The site on this Nocardia DUF4254 domain-containing protein posed a problem of mixed chemistry. Its largely helical surface interleaves glutamates and arginines with aliphatic and aromatic side chains, so a nanobody had to cover nonpolar patches without stripping water from charges it could not pair. The complexes described here were modeled, and every outcome is a prediction drawn from them, with nothing measured.

Target sequence: MPRCRIADAGTGESKLPGKDLLLAAMRGMPHRSHPVLEAAAELAILHRCRAHSPGSPGDDEIDRQRAELVLAIDRFVLFVTPVPPGGAPLHTETIGTIVDRLAWHCTDAHITHADDEHAHGMAVLLLHKLADAYDELSEEVARGRRRLPSTFRP

Starting nanobody: QVQLVESGGGLVQPGGSLRLSCAASGIIYRIHSMGWYRQAPGKQRELVARSPGKGITLYADSVKGRFTISRDNDKSTVYLQMNSLKPEDTAVYYCNILAFDGVSGGLYRSWGQGTQVTVSS

Modelled complex:
């Protein structure tokens, strides 16, 4: 598939969903059709499956399924965002990896620690810190101002 | 892209059972996951059960122990066995799939049109 770039006119809406939509999709709220939101919702389901049955025979399949969703996000990001100049700062993770970590933190806060007030409060704080970082990174990537690490291509 | 056809809904008394089926047709490169959602009048659509992969299931708390999701990947079909039905299970039940497009490799979700389940005396 040839690589395609869609430039933002500077005041237009980002092609990547913001943190609020992303977190809502991870909690199972209705969302509009969008590849990143679809992947995020499914990643959250996979993390909940692992949390309910840790160490079960399904763990390898969960990991495989998560890797597929991460790759799907990264392919979409590449397709819809501008190619940054070679001198732009490089970030340490791909968008797909960050979305997967957000989905894990969402499960950690809202499923794993739901009944422990202190652990829940700490997990929610960490979730929101990562969500804020996602918003900042995704905006930079959408405007072609930040490079992401190279992703594997099967 | 893909058409989903649900069947198996109907009217049943409390305590009864129904088995829903959802068959996917059309050009399908690879199905990632399949699941069932429901929507009662005036309420938001909610997850009932999902099967993200072989041996992996997730159920809503309200149906756990009563409903069982299963898949037949050779037939691109997902089932929902509903036992011990209660009036609060009354809703339109929708299946959906999350799948990859073989041409673009893109991820997409497809919904069925829904099948009515009514649990009433």

Numbering runs sequentially along each chain, not by an antibody scheme. All substitutions were made in the binder, each time on the best design so far, called the parent.

## Design 1: positions 58 and 104

Changing leucine 58 to tryptophan and serine 104 to glycine left the ranking about the same, and neither was kept. In CDR2, the indole met the same target residues as leucine had: Ile45, Arg48 and Cys49. In CDR3, Gly104 only grazed target Arg75, Phe76 and Phe79, where serine had made no lasting contact.

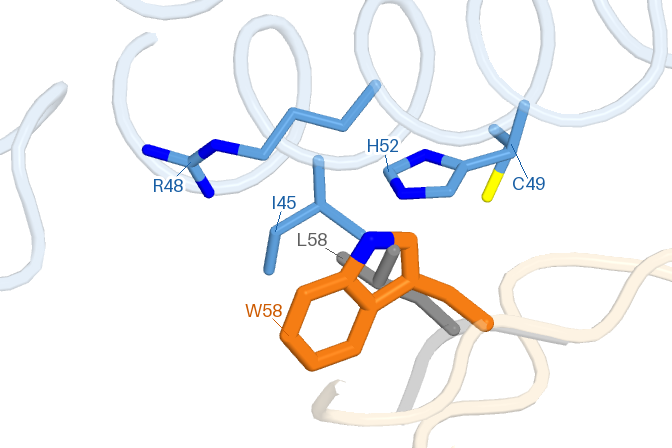
Leucine 58 to tryptophan, with the old side chain gray, the new one orange, and target Ile45, Arg48, Cys49 and His52 blue. Only one of the repeated predictions is pictured each time, with dashes for its possible hydrogen bonds; only those that persist from model to model count as bonds in the text.

## Design 2: position 56

Isoleucine 56 to leucine was predicted to strengthen binding, and this design became the parent. The CDR2 side chain stayed against target Glu61 and Ile62 but exchanged Cys49 for Gly58. Binder Lys54 gained a backbone hydrogen bond to target Glu61, while binder Pro52 reached target Ile45 and lost its backbone bond to Gln65. Moving the branch one carbon outward probably let the loop settle more comfortably.

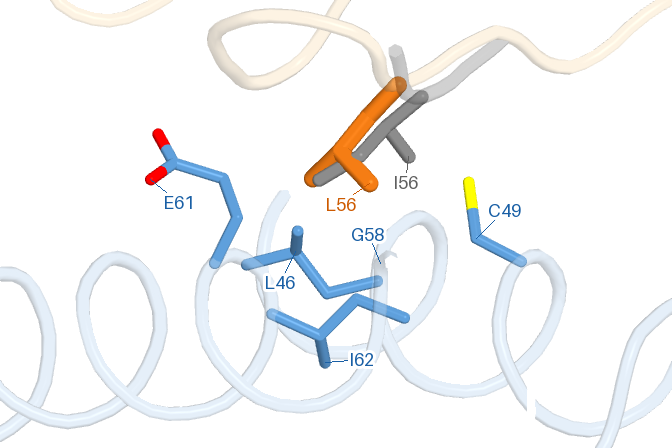
Isoleucine 56 to leucine beside target Cys49, Gly58, Glu61 and Ile62.

## Design 3: position 30

With arginine 30 changed to phenylalanine, the design ranked lower and was dropped. The CDR1 arginine had formed a salt bridge with target Glu68, whereas the ring found no stable partner. Losing that charge pair was the likely cost.

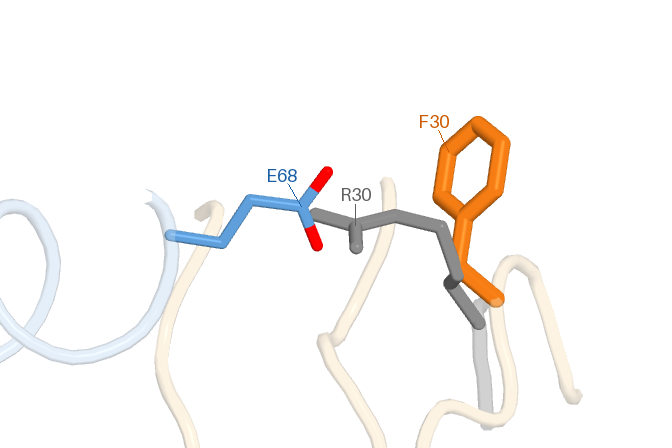
Arginine 30 to phenylalanine near target Glu68.

## Design 4: positions 56, 100 and 107

Leucine 56 to methionine, phenylalanine 100 to glycine and leucine 107 to glutamate together gave a large predicted loss. The binder could not be placed reliably, so no new contacts could be read. In the parent, which was retained, Phe100 had rested against target Glu68, and Leu107 against target Glu38, Ala39 and Leu69. Removing a ring and adding a carboxylate near those acids plausibly undermined CDR3.

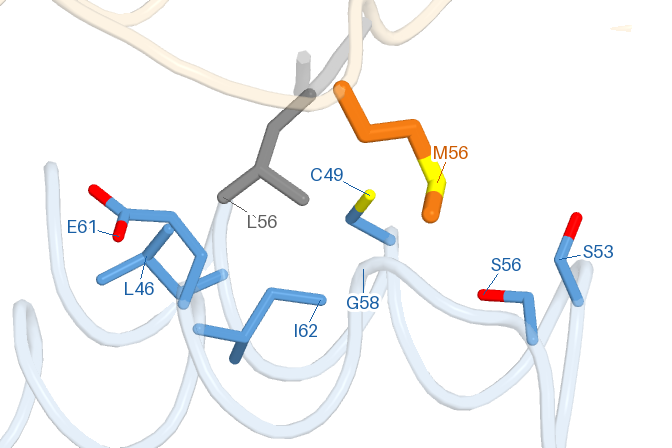
Leucine 56 to methionine with target Cys49, Gly58, Glu61 and Ile62.

## Design 5: positions 33 and 56

Serine 33 to arginine with leucine 56 to arginine made little predicted difference, and the parent stood. Arg33 replaced serine's hydrogen bond to target Glu42 with a salt bridge and also bonded to Gln65. Arg56 left leucine's target partners for Cys49, and the binder shifted on the surface. New polar interactions may have offset lost packing.

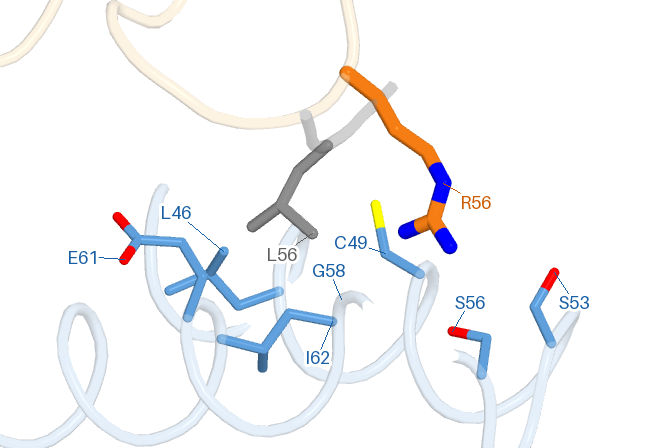
Leucine 56 to arginine among target Cys49, Gly58, Glu61 and Ile62.

## Design 6: positions 56 and 100

Returning leucine 56 to isoleucine while changing phenylalanine 100 to valine was predicted to weaken binding, and both were discarded. Ile56 went back from target Gly58 to Cys49, and the backbone bond between binder Lys54 and target Glu61 disappeared. Valine did not maintain the ring's contact with target Glu68. The reversion alone could have explained the loss, leaving valine's share uncertain.

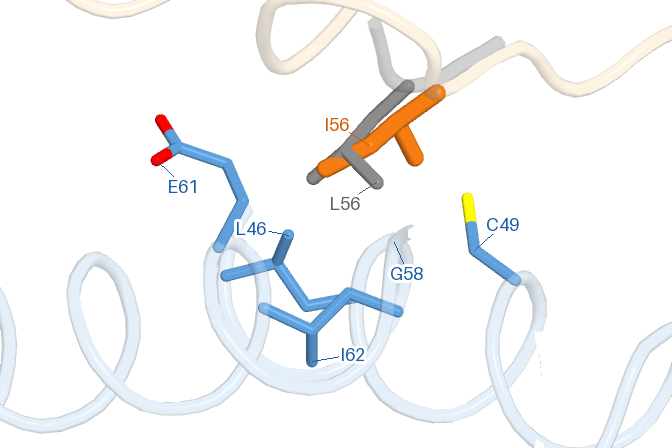
Leucine 56 to isoleucine alongside target Cys49, Gly58, Glu61 and Ile62.

## Design 7: position 107

The single substitution of leucine 107 to histidine ranked far lower, so leucine stayed. It had lain against target Glu38, Ala39 and Leu69, while histidine only brushed Glu68 and Ala72. A flat, polar imidazole apparently could not replace an aliphatic side chain on this patch.

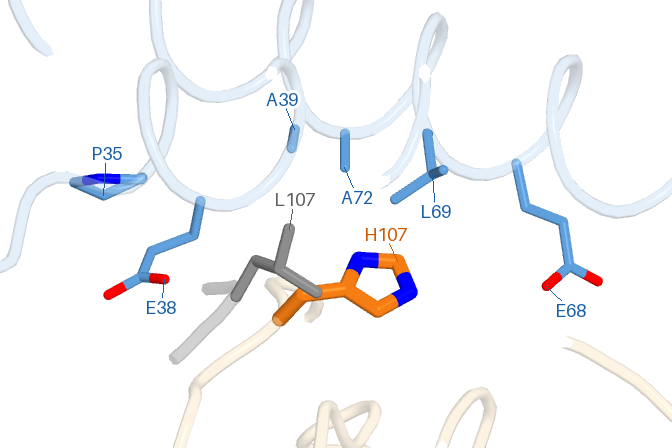
Leucine 107 to histidine with target Glu38, Ala39, Glu68, Leu69 and Ala72.

## Design 8: positions 52, 58 and 106

Proline 52 to leucine, leucine 58 to tyrosine and glycine 106 to isoleucine produced a predicted gain, and all were carried forward. Leu52 kept target Leu46, traded Ile45 and Cys49 for Glu42, and made a backbone hydrogen bond to Gln65. Tyr58 added target His52 to the contacts leucine had held.

Where glycine had offered no steady contact, Ile106 reached target Pro35, Phe76 and Phe79. Covering that hydrophobic cluster was an attractive explanation, although the substitutions were not tested separately.

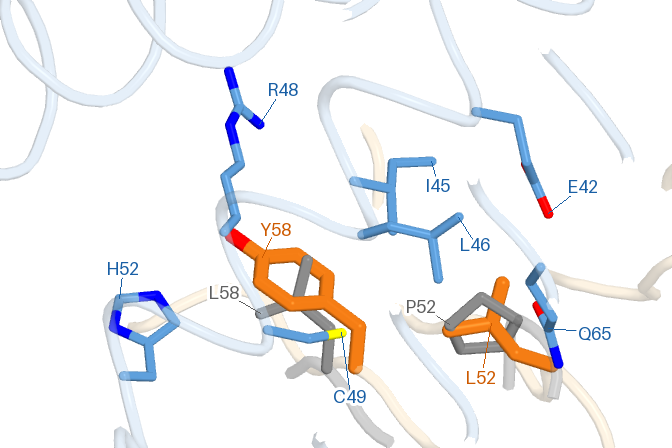
Proline 52 to leucine and leucine 58 to tyrosine, with target Glu42, Ile45, Leu46, Arg48, Cys49, His52 and Gln65.

## Design 9: positions 54, 57 and 107

A design combining lysine 54 to arginine, threonine 57 to serine and leucine 107 to phenylalanine ranked about level with the parent and was not adopted. Arg54 gained a salt bridge to target Glu61 but sat near the like charge of Arg64. Ser57, like threonine, hardly met target Cys49. Phe107 kept target Leu69 and moved from Glu38 and Ala39 to Glu68 and Ala72, suggesting that a nonpolar ring was tolerable there.

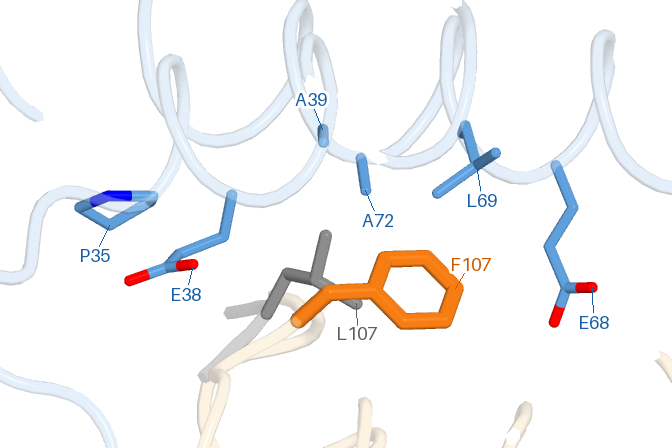
Leucine 107 to phenylalanine amid target Glu38, Ala39, Glu68, Leu69 and Ala72.

## Design 10: positions 32 and 106

With histidine 32 changed to leucine and isoleucine 106 to phenylalanine, the nanobody was predicted to bind better and became the parent. In CDR1, Leu32 gave up histidine's hydrogen bond to target Glu42 and kept only a glancing contact with Leu69. Phe106 met the same target Pro35, Phe76 and Phe79 as isoleucine had. An aromatic ring may have fitted that cluster more closely, but the contacts alone did not explain the gain or assign it to either substitution.

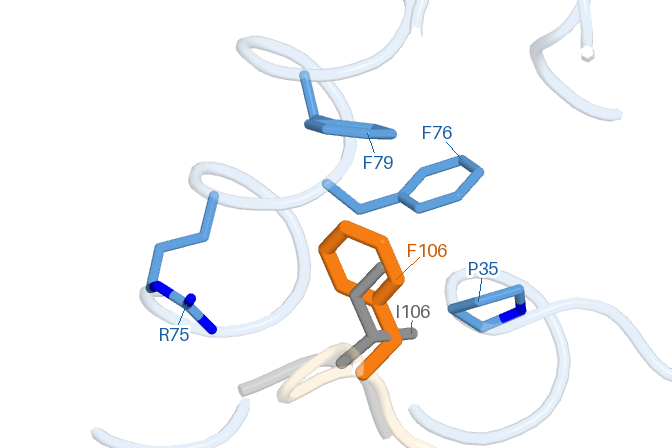
Isoleucine 106 to phenylalanine beside target Pro35, Arg75, Phe76 and Phe79.

## Design 11: positions 56, 100 and 109

Leucine 56 to tyrosine, phenylalanine 100 to glycine and arginine 109 to valine were predicted to weaken binding greatly, and none was kept. Tyr56 touched target Gly58 instead of Glu61 and Ile62, and Gly100 lost the ring's hold on target Glu68 and Ala72. Val109 still met target Glu38, but without arginine's salt bridge or its hydrogen bond to the backbone. The binder shifted and its Phe106 lost target Pro35 and Phe76, so the damage appeared widespread.

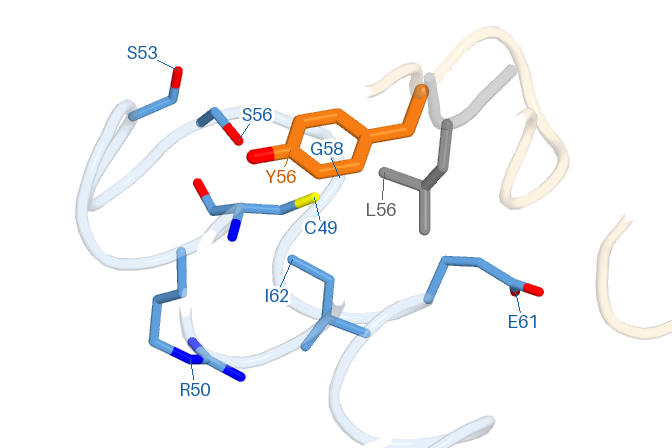
Leucine 56 to tyrosine near target Cys49, Gly58, Glu61 and Ile62.

## Design 12: positions 50 and 105

Predicted binding was essentially unchanged by arginine 50 to tyrosine with glycine 105 to leucine, and the parent remained. Tyr50 replaced the salt bridge to target Glu42 with a hydrogen bond and leaned against Glu42 and Ile45. Binder Arg109 picked up a salt bridge to that glutamate, perhaps compensating. Leu105 found no steady partner, where glycine had skimmed target Arg75.

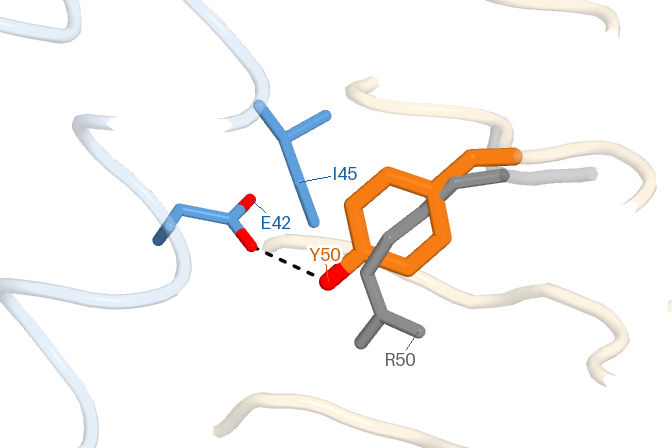
Arginine 50 to tyrosine with target Glu42 and Ile45.

## Design 13: position 54

On its own, lysine 54 to arginine ranked about the same, so lysine was retained. Both side chains lay along target Glu61 and close to Arg64, but arginine added a salt bridge to the glutamate. Repulsion from the neighboring positive charge, or the cost of shedding water, may have absorbed the benefit.

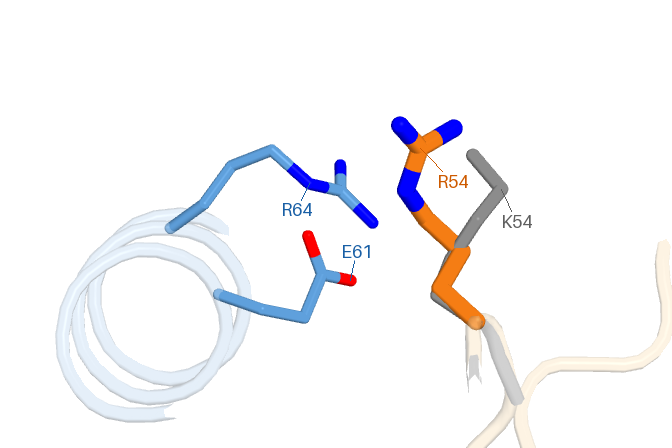
Lysine 54 to arginine near target Glu61 and Arg64.

## Design 14: positions 52 and 107

Leucine 52 to phenylalanine with leucine 107 to glutamate brought a predicted loss and was set aside. Phe52 kept leucine's contacts and spread further over target Glu42, Cys49 and Gln65. Glu107 stayed by target Ala39 but exchanged Ala72 for Pro35. A carboxylate in those nonpolar surroundings seemed the likelier culprit, given the earlier histidine result, though crowding by the ring could not be excluded.

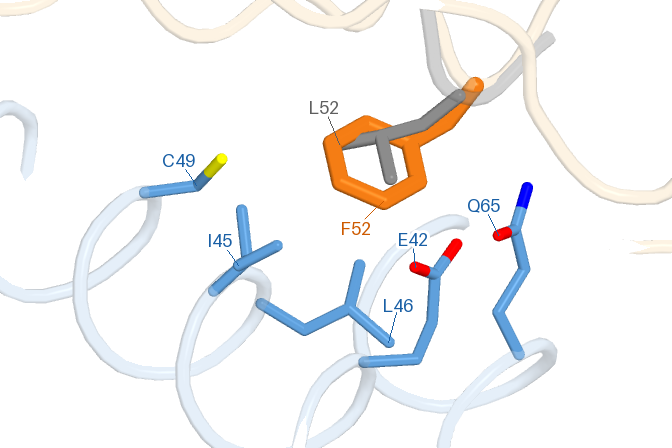
Leucine 52 to phenylalanine among target Glu42, Ile45, Leu46, Cys49 and Gln65.

## Design 15: positions 32, 56 and 106

Changing leucine 32 to glycine, leucine 56 to serine and phenylalanine 106 to isoleucine gave a design that ranked far lower and went no further. Gly32 lost a marginal contact with target Leu69. Ser56 only grazed target Gly58 and Glu61, giving up leucine's packing against Glu61 and Ile62, while Ile106 kept the ring's partners. Lost nonpolar bulk and a more flexible CDR1 could both have contributed.

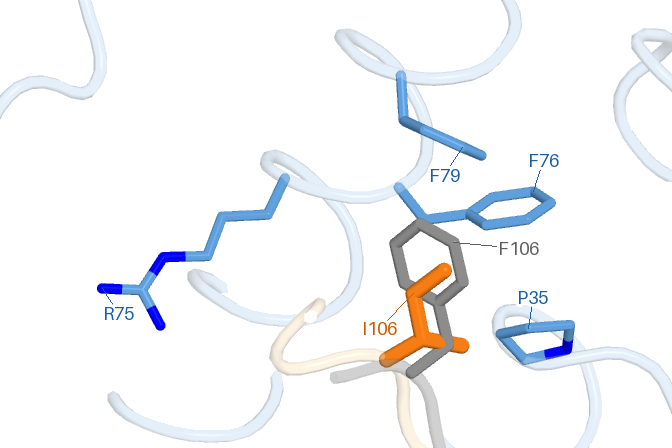
Phenylalanine 106 to isoleucine with target Pro35, Arg75, Phe76 and Phe79.

## Design 16: positions 58 and 100

After tyrosine 58 to arginine and phenylalanine 100 to histidine, the nanobody was predicted to bind worse, and the parent was kept. Arg58 preserved most of tyrosine's contacts but placed a positive charge beside target Arg48. His100 hydrogen-bonded to target Glu68 in place of packing against Glu68 and Ala72. Either repulsion or lost nonpolar contact could have been responsible.

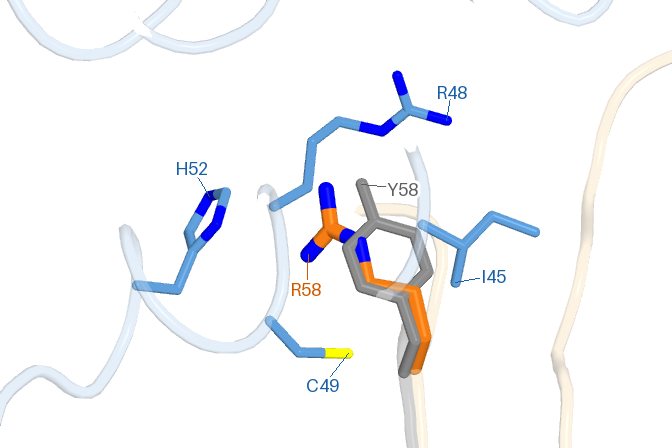
Tyrosine 58 to arginine beside target Ile45, Arg48, Cys49 and His52.

## Design 17: positions 56 and 57

Leucine 56 to phenylalanine with threonine 57 to isoleucine ranked lower and was not carried forward. Phe56 added target Cys49 and Gly58 to leucine's contacts, while Ile57 lost threonine's faint touch on Cys49. Binder Leu52 and Tyr58 both came away from target Ile45, and Tyr58 also from Arg48, suggesting that the added bulk disturbed the rest of CDR2.

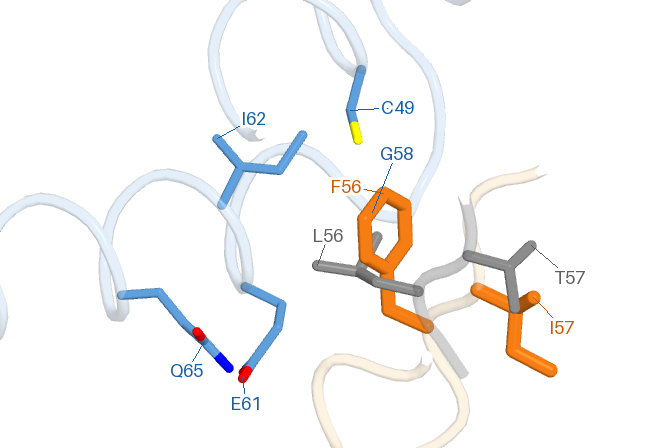
Leucine 56 to phenylalanine and threonine 57 to isoleucine, with target Cys49, Gly58, Glu61, Ile62 and Gln65.

## The resulting nanobody

Design 10 was the best overall and ranked far higher than the start, with a confidently modeled interface. It carried histidine 32 to leucine, proline 52 to leucine, isoleucine 56 to leucine, leucine 58 to tyrosine and glycine 106 to phenylalanine.

Final sequence: QVQLVESGGGLVQPGGSLRLSCAASGIIYRILSMGWYRQAPGKQRELVARSLGKGLTYYADSVKGRFTISRDNDKSTVYLQMNSLKPEDTAVYYCNILAFDGVSGFLYRSWGQGTQVTVSS

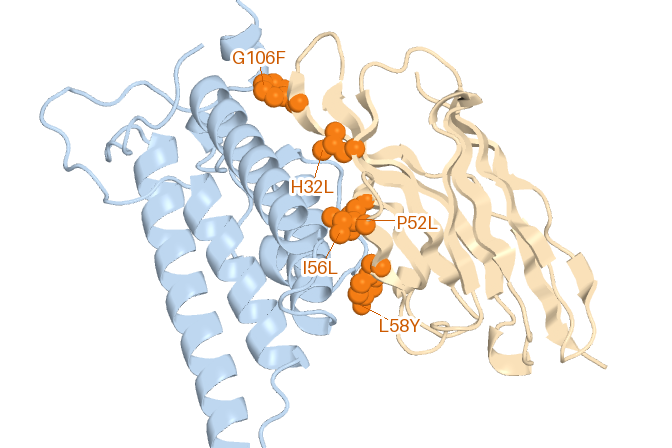
The whole final complex, with the target pale blue, the binder pale orange and side chains that differ from the start as orange spheres.

## What this target wants

The predictions favored well-fitted nonpolar side chains, accompanied by polar partners for the target's glutamates. In CDR2, that meant Leu52 against target Ile45 and Leu46, Leu56 against target Glu61 and Ile62, and Tyr58 along the target helix from Ile45 to His52. In CDR3, it meant Phe100 over target Glu68 and Ala72, Phe106 on target Pro35, Phe76 and Phe79, and a hydrophobic residue at 107 by target Ala39 and Ala72. Of these preferences, only those at 56 and 107 were isolated by single substitutions.

Among polar contacts, the predictions favored keeping binder Arg30 paired with target Glu68. The best design also held target Glu38 with binder Arg109, and target Glu42 with binder Ser33 and Arg50, although other hydrogen-bond donors appeared tolerable at 33 and 50.

The predictions disfavored histidine at binder position 107 and, within combined substitutions, glutamate at 107, arginine at 58, loss of phenylalanine at 100, and serine or aromatic rings at 56. An added salt bridge or a larger side chain with more contacts did not reliably bring a predicted gain.